# Mutating an antibody Fv against a bacterial anti-anti-sigma factor

The surface covered by this antibody Fv was a mostly helical face of a bacterial anti-anti-sigma factor, where glutamates lay beside a patch of hydrophobic side chains. All structures here were computed models, and all binding outcomes were predictions drawn from them rather than measurements.

Target sequence: MSEVFKVTSRQAGKFIVIAVEGYINNLAGEKVLDEFNRRTAEGYRHFVLNLEKTQLVNSIGVSILIEMIEKTQEFNGSLAFCSLLPIIAKTFKIMGLTQYARVYETEAEAIAG

Starting Fv: VH: QVQLKESGPGLVAPSQSLSITCTVSGFSLTDHSVHWVRQPPGKGLEWLGVIWSSGRTNYNSALMSRLSINRDNSKSQVFLKLNSLQTDDTAIYYCARRSGRLGLSFHYWGQGTLVTVSA VL: DIQMTQSPASLSASVGETVTITCRASENIGFLLAWYQHKQGKSPQLLVYNAFNFAEGVPSRFSGSGSGTQFSLKINSLQPEDFGSYYCQHRSLQSITFGGGTKLEIK

Modelled complex:
């Protein structure tokens, strides 16, 4: 099994795509938030979190992701998710995150808006 | 150590304006939002609004025509203004800050300041 | 806007009893619900966040449960210091909604 948590980001037009691999818990969630904050400091306001390789998320991780959505509200930007594994999609729905952000099947759809 | 403290006028006449200052310490207003909540006598808690770390605001829709929130980051102060006061604006007014790491909940509160609106 | 309906509005109980307070959301809010204790003359204090996670220093006799639209706060073996009002709270991205509150009186 994979034990490696990884977060990377890249520009796609006006969007920053943040790709997250592994388990989003309190520690990993902080690293995702750090990458988000770094890119907002660079002037980006529109984000897509690609969770294709995210296998698990806990309630503290969800709370950190909602904090990121709230921050995009502060500067009138956007944040969406894409490519959720079925277990992650179910978790987001149960934890109420789907009321806070759009979820797309693919990254291409998320960037297209 | 995170602290918030409200300072208000105590007694205000109807039709006048209310001004309350929340002085914060232990954090920067450019890093954390500050919320306002009130409790009228014998009633529950009512959220009034927020000033976000960016300086943008959101208000309770029932009060937004009369309410404004501003801040002075260099003095670590947040200001609540409520115009056209009525007697049912009598309440204890609180400022509060969330703990982002422990959910979206208000962990830090000021002690509250009572404002009485009476002729 | 999401409405939070809290029940009962008031409750009397003896020291040592167990009580349960409920909160119903008008739509699915997942686990994003907090519970506060508010004693007269004091600031509100966070007890539970994310429906069942404890704030620092909260006695183990308190517990939160529920998800979706139905939530409960349970207080086992009531102590005299548990007297006061209790509120549930949900946050949307634009605003915050408190329940109507439950006043807990010790007989």
């Amino acid at each position: 099994m994979s034990e490696v948590f990884k977060v990377t980001s890249r520009q796609a037009g006006k969007f920053i795509v943040i790709a997250v691999e592994g388990y989003i818990n309190n520690l990993a969630g902080e690293k995702v938030l750090d990458e988000f904050n770094r890119r907002t400091a660079e002037g980006y306001r529109h984000f897509v979190l690609n969770l294709e390789k995210t296998q698990l998320v806990n309630s503290i991780g969800v709370s950190i992701l909602i904090e990121m959505i709230e921050k995009t509200q502060e500067f009138n930007g956007s944040l969406a998710f894409c490519s959720l594994l079925p277990i992650i999609a179910k978790t987001f729905k149960i934890m109420g995150l789907t009321q806070y952000a759009r979820v797309y099947e693919t990254e291409a759809e998320a960037i297209a808006g | 150590q995170v602290q918030l403290k409200e300072s208000g006028p105590g007694l205000v006449a109807p039709s006048q304006s209310l001004s309350i200052t929340c002085t914060v310490s232990g954090f920067s207003l450019t890093d954390h939002s500050v919320h306002w909540v009130r409790q009228p006598p014998g009633k529950g808690l009512e959220w009034l609004g927020v000033i976000w770390s960016s300086g943008r605001t959101n208000y309770n829709s029932a009060l937004m025509s009369r309410l404004s929130i501003n801040r002075d980051n260099s003095k670590s102060q947040v200001f609540l203004k409520l115009n056209s006061l009525q007697t049912d604006d009598t309440a204890i007014y609180y400022c509060a800050r969330r703990s982002g790491r422990l959910g979206l909940s208000f962990h830090y509160w000021g002690q509250g300041t009572l404002v009485t609106v009476s002729a | 806007d999401i409405q939070m309906t809290q029940s009962p509005a008031s409750l009397s109980a003896s020291v040592g009893e167990t009580v349960t307070i409920t909160c119903r959301a008008s739509e699915n809010i997942g686990f994003l619900l907090a519970w506060y204790q508010h004693k007269q003359g004091k600031s509100p204090q966070l007890l539970v966040y994310n429906a069942f996670n404890f704030a620092e220093g909260v006695p183990s006799r308190f517990s939160g449960s529920g998800s979706g639209t139905q939530f409960s706060l349970k207080i086992n073996s009531l102590q005299p210091e548990d007297f006061g009002s209790y509120y549930c709270q949900h946050r949307s991205l634009q605003s915050i909604t408190f329940g109507g509150g439950t006043k807990l009186e010790i007989k």

Binder residues carry the prefix H: (heavy chain) or L: (light chain), and target residues have none. Numbering is sequential along each chain, not by an antibody scheme.

In the starting model, CDR-H2 met Glu70 and Glu74, while CDR-H3 formed salt bridges with Glu30 and Glu70 and packed against Ile66. The light chain covered Ile66, Ile69, Met95 and Tyr100. Each variant was made from the parent sequence, the best design up to that point, and compared with it.

## 1. H:L104Y

H:L104Y weakened predicted binding. In the parent, H:Leu104 of CDR-H3 rested against Ile66, a natural pairing of aliphatic side chains. The tyrosine variant could not be placed reliably on the target, so its contacts were unknown. A rigid ring with a polar tip may have fitted this spot poorly. Leucine was kept.

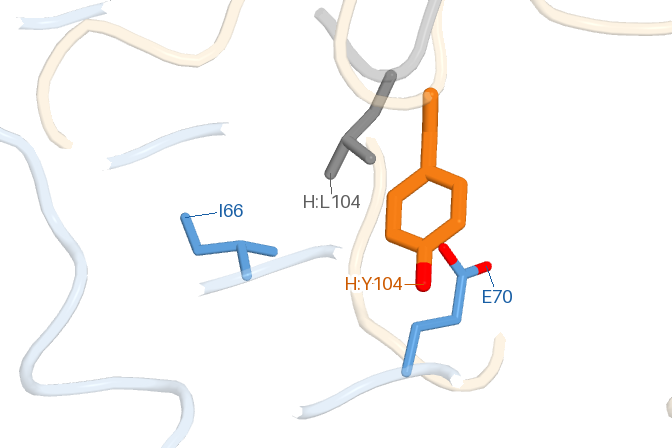
H:L104Y laid onto the parent's pose near Ile66 and Glu70, with the old side chain gray, the new one orange and target residues blue. Throughout, dashed lines are the polar contacts of just the one model drawn; the text follows the consensus of the predictions, so the two can differ.

## 2. H:L104P and L:I29L

The variant carrying H:L104P and L:I29L was predicted to be an impaired binder. Proline replaced the leucine on Ile66, while L:Ile29 of CDR-L1 had only grazed Met95 and Gln99. No dependable pose emerged. Proline has a shorter reach and constrains the backbone, which could have disturbed CDR-H3, but the two mutations could not be judged separately. Both were dropped.

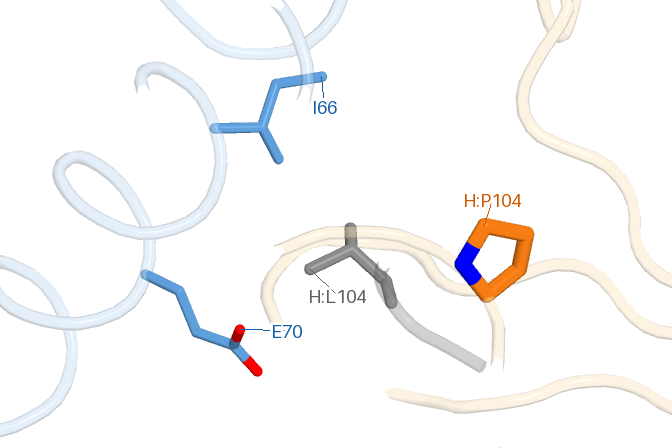
H:L104P laid onto the parent's pose, with Ile66 and Glu70.

## 3. L:I96V

Under L:I96V, predicted affinity moved upward. Neither isoleucine nor valine at this CDR-L3 position made lasting contact with the target. The change appeared elsewhere, as H:Leu104 gained packing against Tyr100. Removing a methylene may have let the neighbouring loops settle differently, an indirect effect that the contacts could only suggest. This variant became the parent sequence.

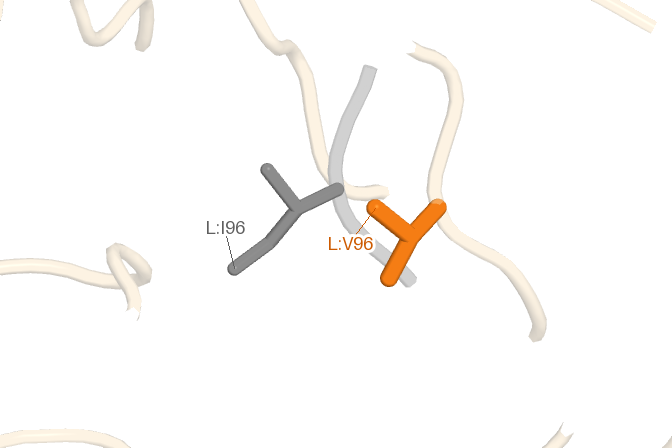
L:I96V, with no target residue close enough to be drawn.

## 4. L:G30N

With L:G30N, modelled binding deteriorated relative to the parent. L:Gly30 of CDR-L1 had lain lightly against Ile94, Met95 and Gly96, and the asparagine variant had no trustworthy pose. Glycine allows close approach and unusual backbone angles, so an added side chain may have crowded the target or reshaped the loop. Glycine stayed.

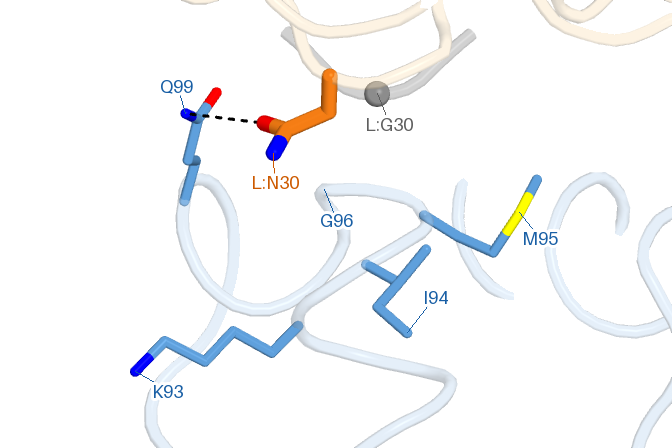
L:G30N beside target residues Lys93, Ile94, Met95, Gly96 and Gln99.

## 5. H:S54G

H:S54G lowered the computed affinity. H:Ser54 of CDR-H2 had made a main-chain hydrogen bond with the backbone of Glu74 and packed against Phe75, whereas glycine merely brushed Glu74. H:Ser33 also lost its hydrogen bonding to Glu74, and H:Trp52 its packing on Gln73, although H:Arg101 gained packing on Glu30. The spread of losses suggested that serine helped hold the loop in position. It was retained.

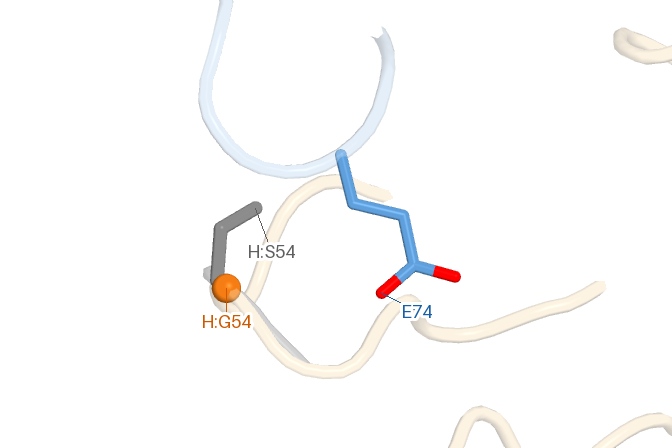
H:S54G near Glu74, with the parent laid onto the variant's pose.

## 6. H:R56Y

With H:R56Y, predicted binding went down. H:Arg56 of CDR-H2 had hydrogen-bonded to the backbone of Gln73 and to the loop residue Asn76, against which it also packed. The tyrosine variant's position was uncertain. Arginine offers several hydrogen-bond donors on a flexible arm, and a stiff phenol probably could not serve both partners. The parent was unchanged.

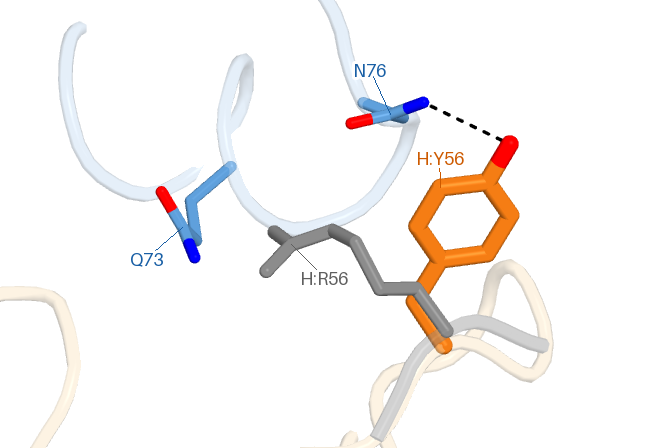
H:R56Y with Gln73 and Asn76.

## 7. H:W52Y and H:R101Y

H:W52Y and H:R101Y together weakened predicted binding sharply. H:Trp52 had spread its indole over Glu70, Gln73 and Glu74, while H:Arg101 had formed a salt bridge with Glu30 and packed on Glu67. The variant yielded no reliable complex. A smaller ring in CDR-H2 and a lost positive charge in CDR-H3 were both plausible causes, and neither mutation was kept.

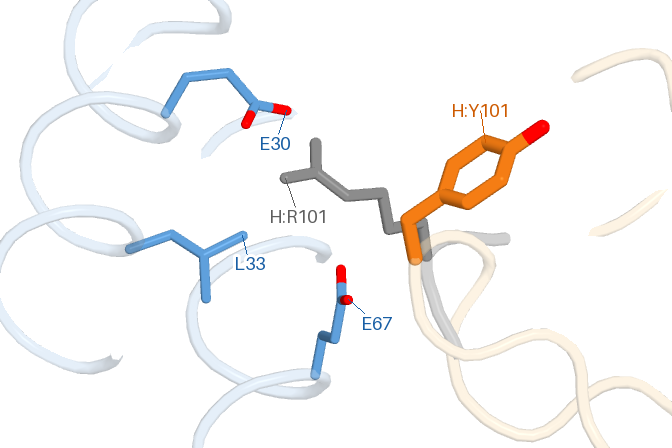
H:R101Y with Glu30, Leu33 and Glu67.

## 8. H:S53Q

The H:S53Q variant was predicted to be a severely impaired binder. H:Ser53 had sat directly against Glu74, with hydrogen bonds involving the backbone of each residue. With glutamine, the modelling did not settle on a pose. The longer side chain probably lacked room where CDR-H2 approached the helix so closely. The mutation was discarded.

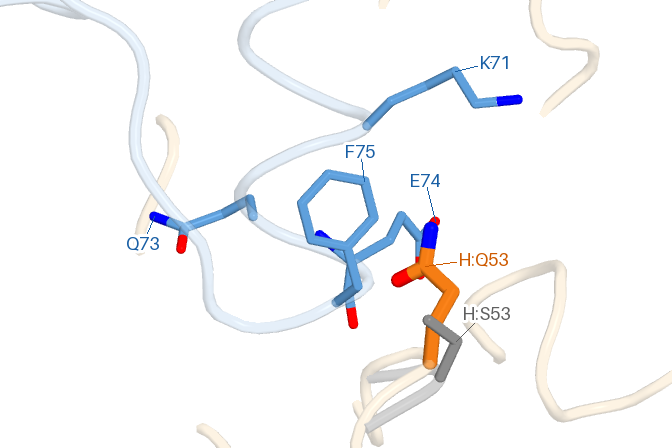
H:S53Q laid onto the parent's pose, with Lys71, Gln73, Glu74 and Phe75.

## 9. L:L93K

Under L:L93K, predicted affinity rose substantially. L:Leu93 of CDR-L3 had packed against Gln73 and Tyr100. Lysine kept the packing on Tyr100 and added a hydrogen bond from its own backbone to Gln73. Its methylene chain could stand in for leucine against the ring, and its charge may have suited the acidic surroundings, although it showed no salt bridge. This variant became the parent sequence.

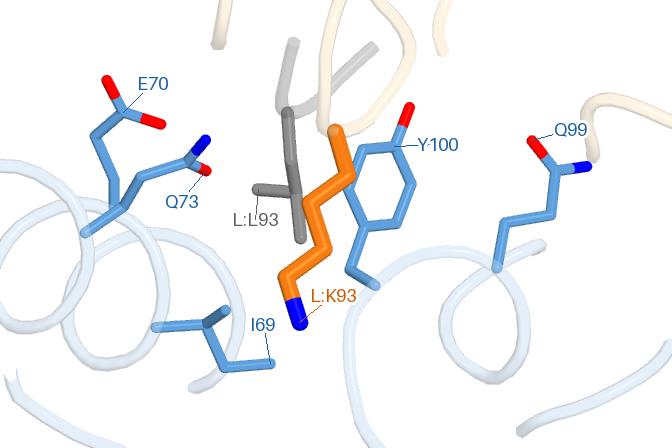
L:L93K with Ile69, Glu70, Gln73, Gln99 and Tyr100.

## 10. H:S53G and L:Q94N

With H:S53G and L:Q94N, modelled binding improved over the parent. H:Gly53 gave up the serine's side-chain contacts but bonded to Glu74 through its main chain, including a backbone-to-backbone hydrogen bond. In CDR-L3, L:Asn94 lightly touched Gln73, where the glutamine had made no consistent contact.

H:Trp52 gained packing on Glu70, as did L:Leu32 on Gly96, and H:Arg56 gained a hydrogen bond to Gln73 while losing its packing on Asn76. Glycine may have let CDR-H2 sit closer, but neither mutation could be credited alone. Both were carried forward.

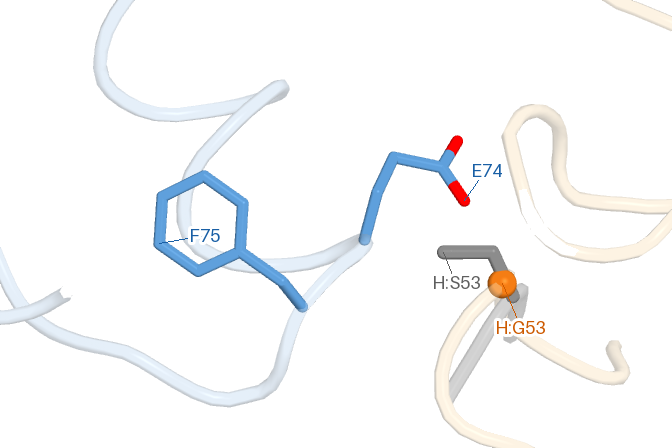
H:S53G with Glu74 and Phe75.

## 11. H:G53R and H:R101Y

H:G53R combined with H:R101Y greatly lowered the computed affinity. The mutations replaced the glycine bonded to Glu74 and the arginine paired with Glu30, and no credible pose was found. Arginine beside Glu74 might seem attractive by charge, but its bulk probably met the same lack of room as glutamine. Losing the charge at H:101 could also have contributed. Both were rejected.

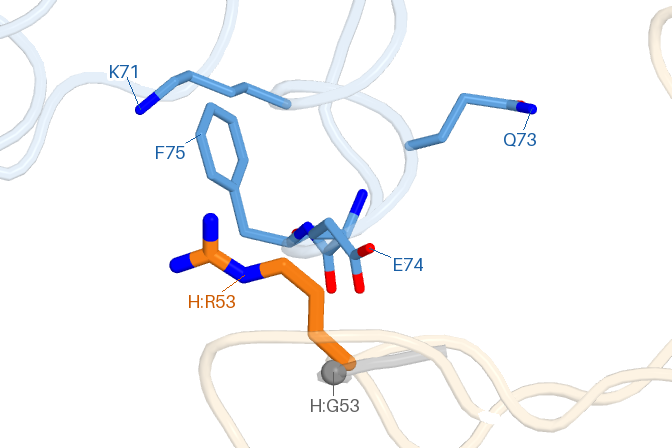
H:G53R laid onto the parent's pose, with Lys71, Gln73, Glu74 and Phe75.

## 12. H:D31V and H:S54T

With H:D31V and H:S54T, predicted binding fell steeply. H:Val31 in CDR-H1 skimmed Glu74 just as the aspartate had, and H:Thr54 preserved the backbone bond to Glu74 and the packing on Phe75. The contacts therefore did not explain the loss. Both new residues were beta-branched and might have strained their loops, but this was conjecture. The parent stood.

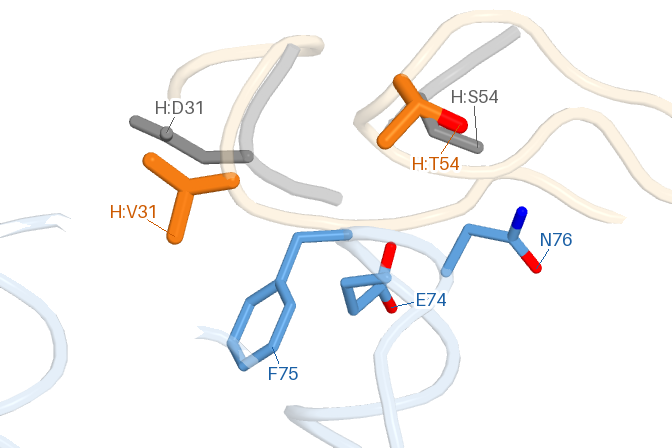
H:S54T and H:D31V with Glu74, Phe75 and Asn76.

## 13. L:S92I

L:S92I weakened predicted binding. L:Ser92 of CDR-L3 had made only slight contact with Tyr100, and isoleucine packed against Gln99. However, the adjacent L:Lys93 lost its backbone bond to Gln73, and the salt bridge to Glu67 passed from H:Arg98 to H:Arg101. The new packing seemed to come at the cost of the neighbouring contacts, so serine was kept.

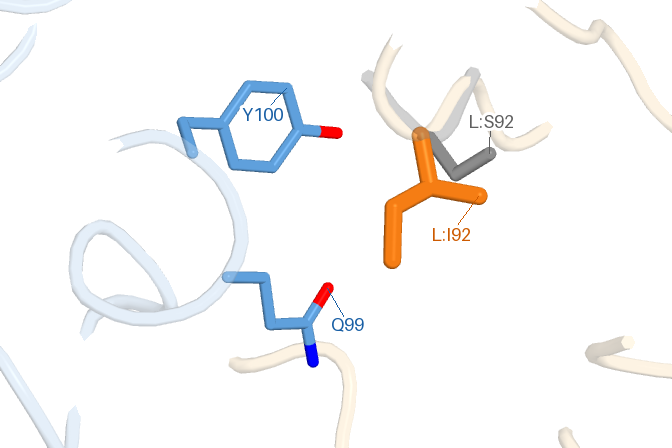
L:S92I with Gln99 and Tyr100.

## 14. H:H32Y and L:L32F

The variant with H:H32Y and L:L32F was predicted to be a roughly equivalent binder. H:Tyr32 in CDR-H1 stayed at the fringe of Glu74, like the histidine, and L:Phe32 in CDR-L1 covered Ile66, Gly96 and Tyr100, like the leucine.

H:Arg98 traded its salt bridge with Glu67 for a salt bridge and packing with Glu74, and H:Arg101 gained packing on Glu67. H:Trp52 lost its packing on Glu70, and H:Arg56 its bond to Gln73. Gains and losses apparently balanced, and the parent was retained.

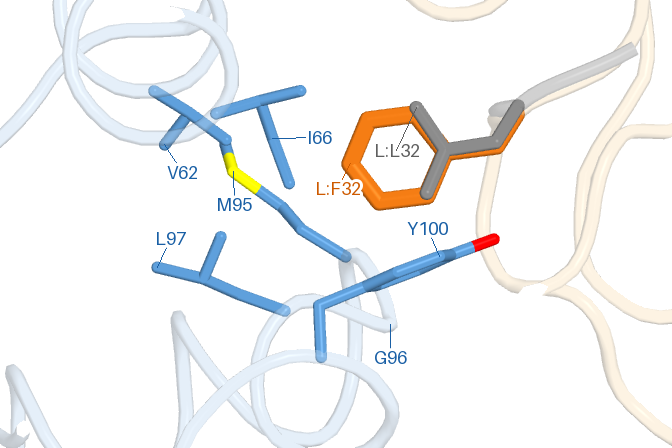
L:L32F with Val62, Ile66, Met95, Gly96, Leu97 and Tyr100.

## 15. H:H32Y and L:F31I

Under H:H32Y and L:F31I, predicted affinity hardly moved. H:Tyr32 again only brushed Glu74. L:Phe31 had packed on Val62 and Met95, while isoleucine lost Val62, kept Met95 and added a backbone-to-backbone hydrogen bond with it. L:Asn28 lost its bond to the backbone of the target's Lys93.

As in variant 14, H:Arg98 engaged Glu74, H:Arg101 packed on Glu67, and the H:Trp52–Glu70 and H:Arg56–Gln73 contacts disappeared. This repetition pointed to the shared H:H32Y as their likely source. Neither mutation was adopted.

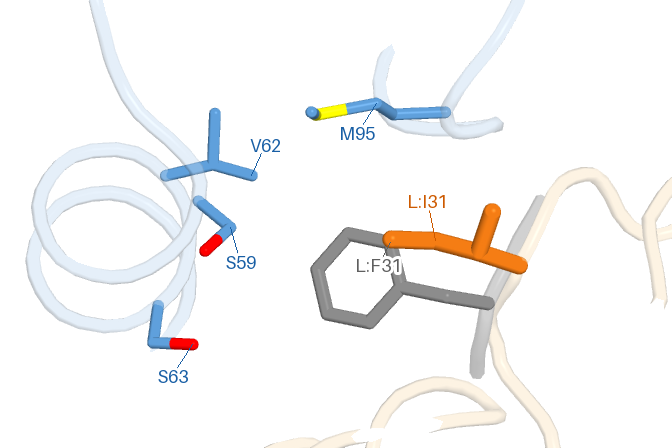
L:F31I with Ser59, Val62, Ser63 and Met95.

## 16. H:G53N

With H:G53N, modelled binding deteriorated markedly against the parent. The glycine's main chain had been bonded to Glu74, and the asparagine variant could not be positioned with confidence. Because this mutation came alone, it strengthened the inference from glutamine and arginine that H:53 had little space for anything larger than serine. Glycine remained.

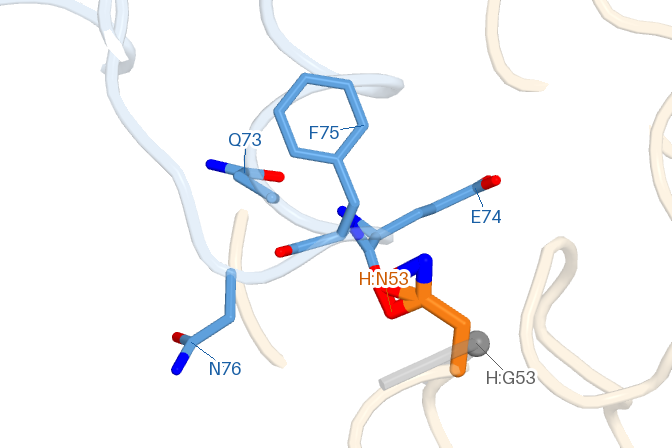
H:G53N with Gln73, Glu74, Phe75 and Asn76.

## 17. H:D31G

H:D31G left the computed affinity about the same. Aspartate and glycine both made only glancing contact with Glu74. L:Phe31 gained packing on Ser59, while H:Gly53 lost its backbone-to-backbone bond with Glu74. The aspartate side chain thus seemed dispensable, and removing its charge near a glutamate brought no clear benefit. The parent was kept.

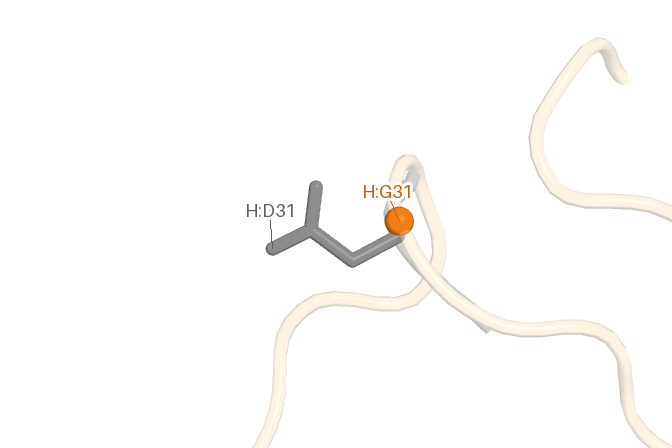
H:D31G, with no target residue near enough to be drawn.

## The resulting design

The best design was variant 10, carrying H:S53G, L:L93K, L:Q94N and L:I96V. It was predicted to bind far better than the starting Fv, and its interface was modelled with confidence.

Final Fv: VH: QVQLKESGPGLVAPSQSLSITCTVSGFSLTDHSVHWVRQPPGKGLEWLGVIWGSGRTNYNSALMSRLSINRDNSKSQVFLKLNSLQTDDTAIYYCARRSGRLGLSFHYWGQGTLVTVSA VL: DIQMTQSPASLSASVGETVTITCRASENIGFLLAWYQHKQGKSPQLLVYNAFNFAEGVPSRFSGSGSGTQFSLKINSLQPEDFGSYYCQHRSKNSVTFGGGTKLEIK

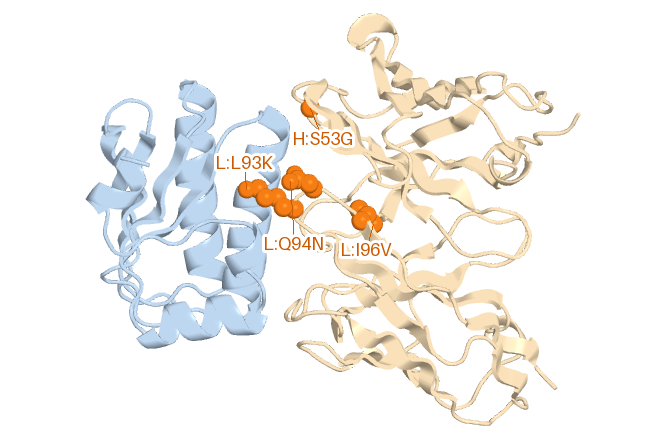
The whole final complex, with the target pale blue, the binder pale orange and side chains that differ from the start as orange spheres.

## What the predictions favored against this target

Around Glu74, the predictions favored a compact CDR-H2 that bonded through its backbone, with glycine at H:53 and serine at H:54, supported by H:Ser33. H:Trp52 supplied a broad ring over Glu70, Gln73 and Glu74, and H:Arg56 supplied donors for Gln73 and Asn76.

The other glutamates were met by positive side chains: H:Arg101 at Glu30, H:Arg98 at Glu67 and Glu70, and L:Arg91 at Glu70. The hydrophobic patch took nonpolar ones, with H:Leu104 and L:Leu32 on Ile66 and Tyr100, and L:Phe31 on Val62 and Met95. Between these regions, lysine at L:93 combined packing and hydrogen bonding with Gln73 and Tyr100, and gave the clearest predicted gain from a single mutation. Valine at L:96 appeared to help from behind the interface.

The predictions argued against side chains larger than serine at H:53, glycine at H:54, asparagine at L:30, isoleucine at L:92, and tyrosine at H:56 or H:104. Tyrosine at H:52 or H:101 and threonine at H:54 also looked risky, though they were tried only alongside other mutations.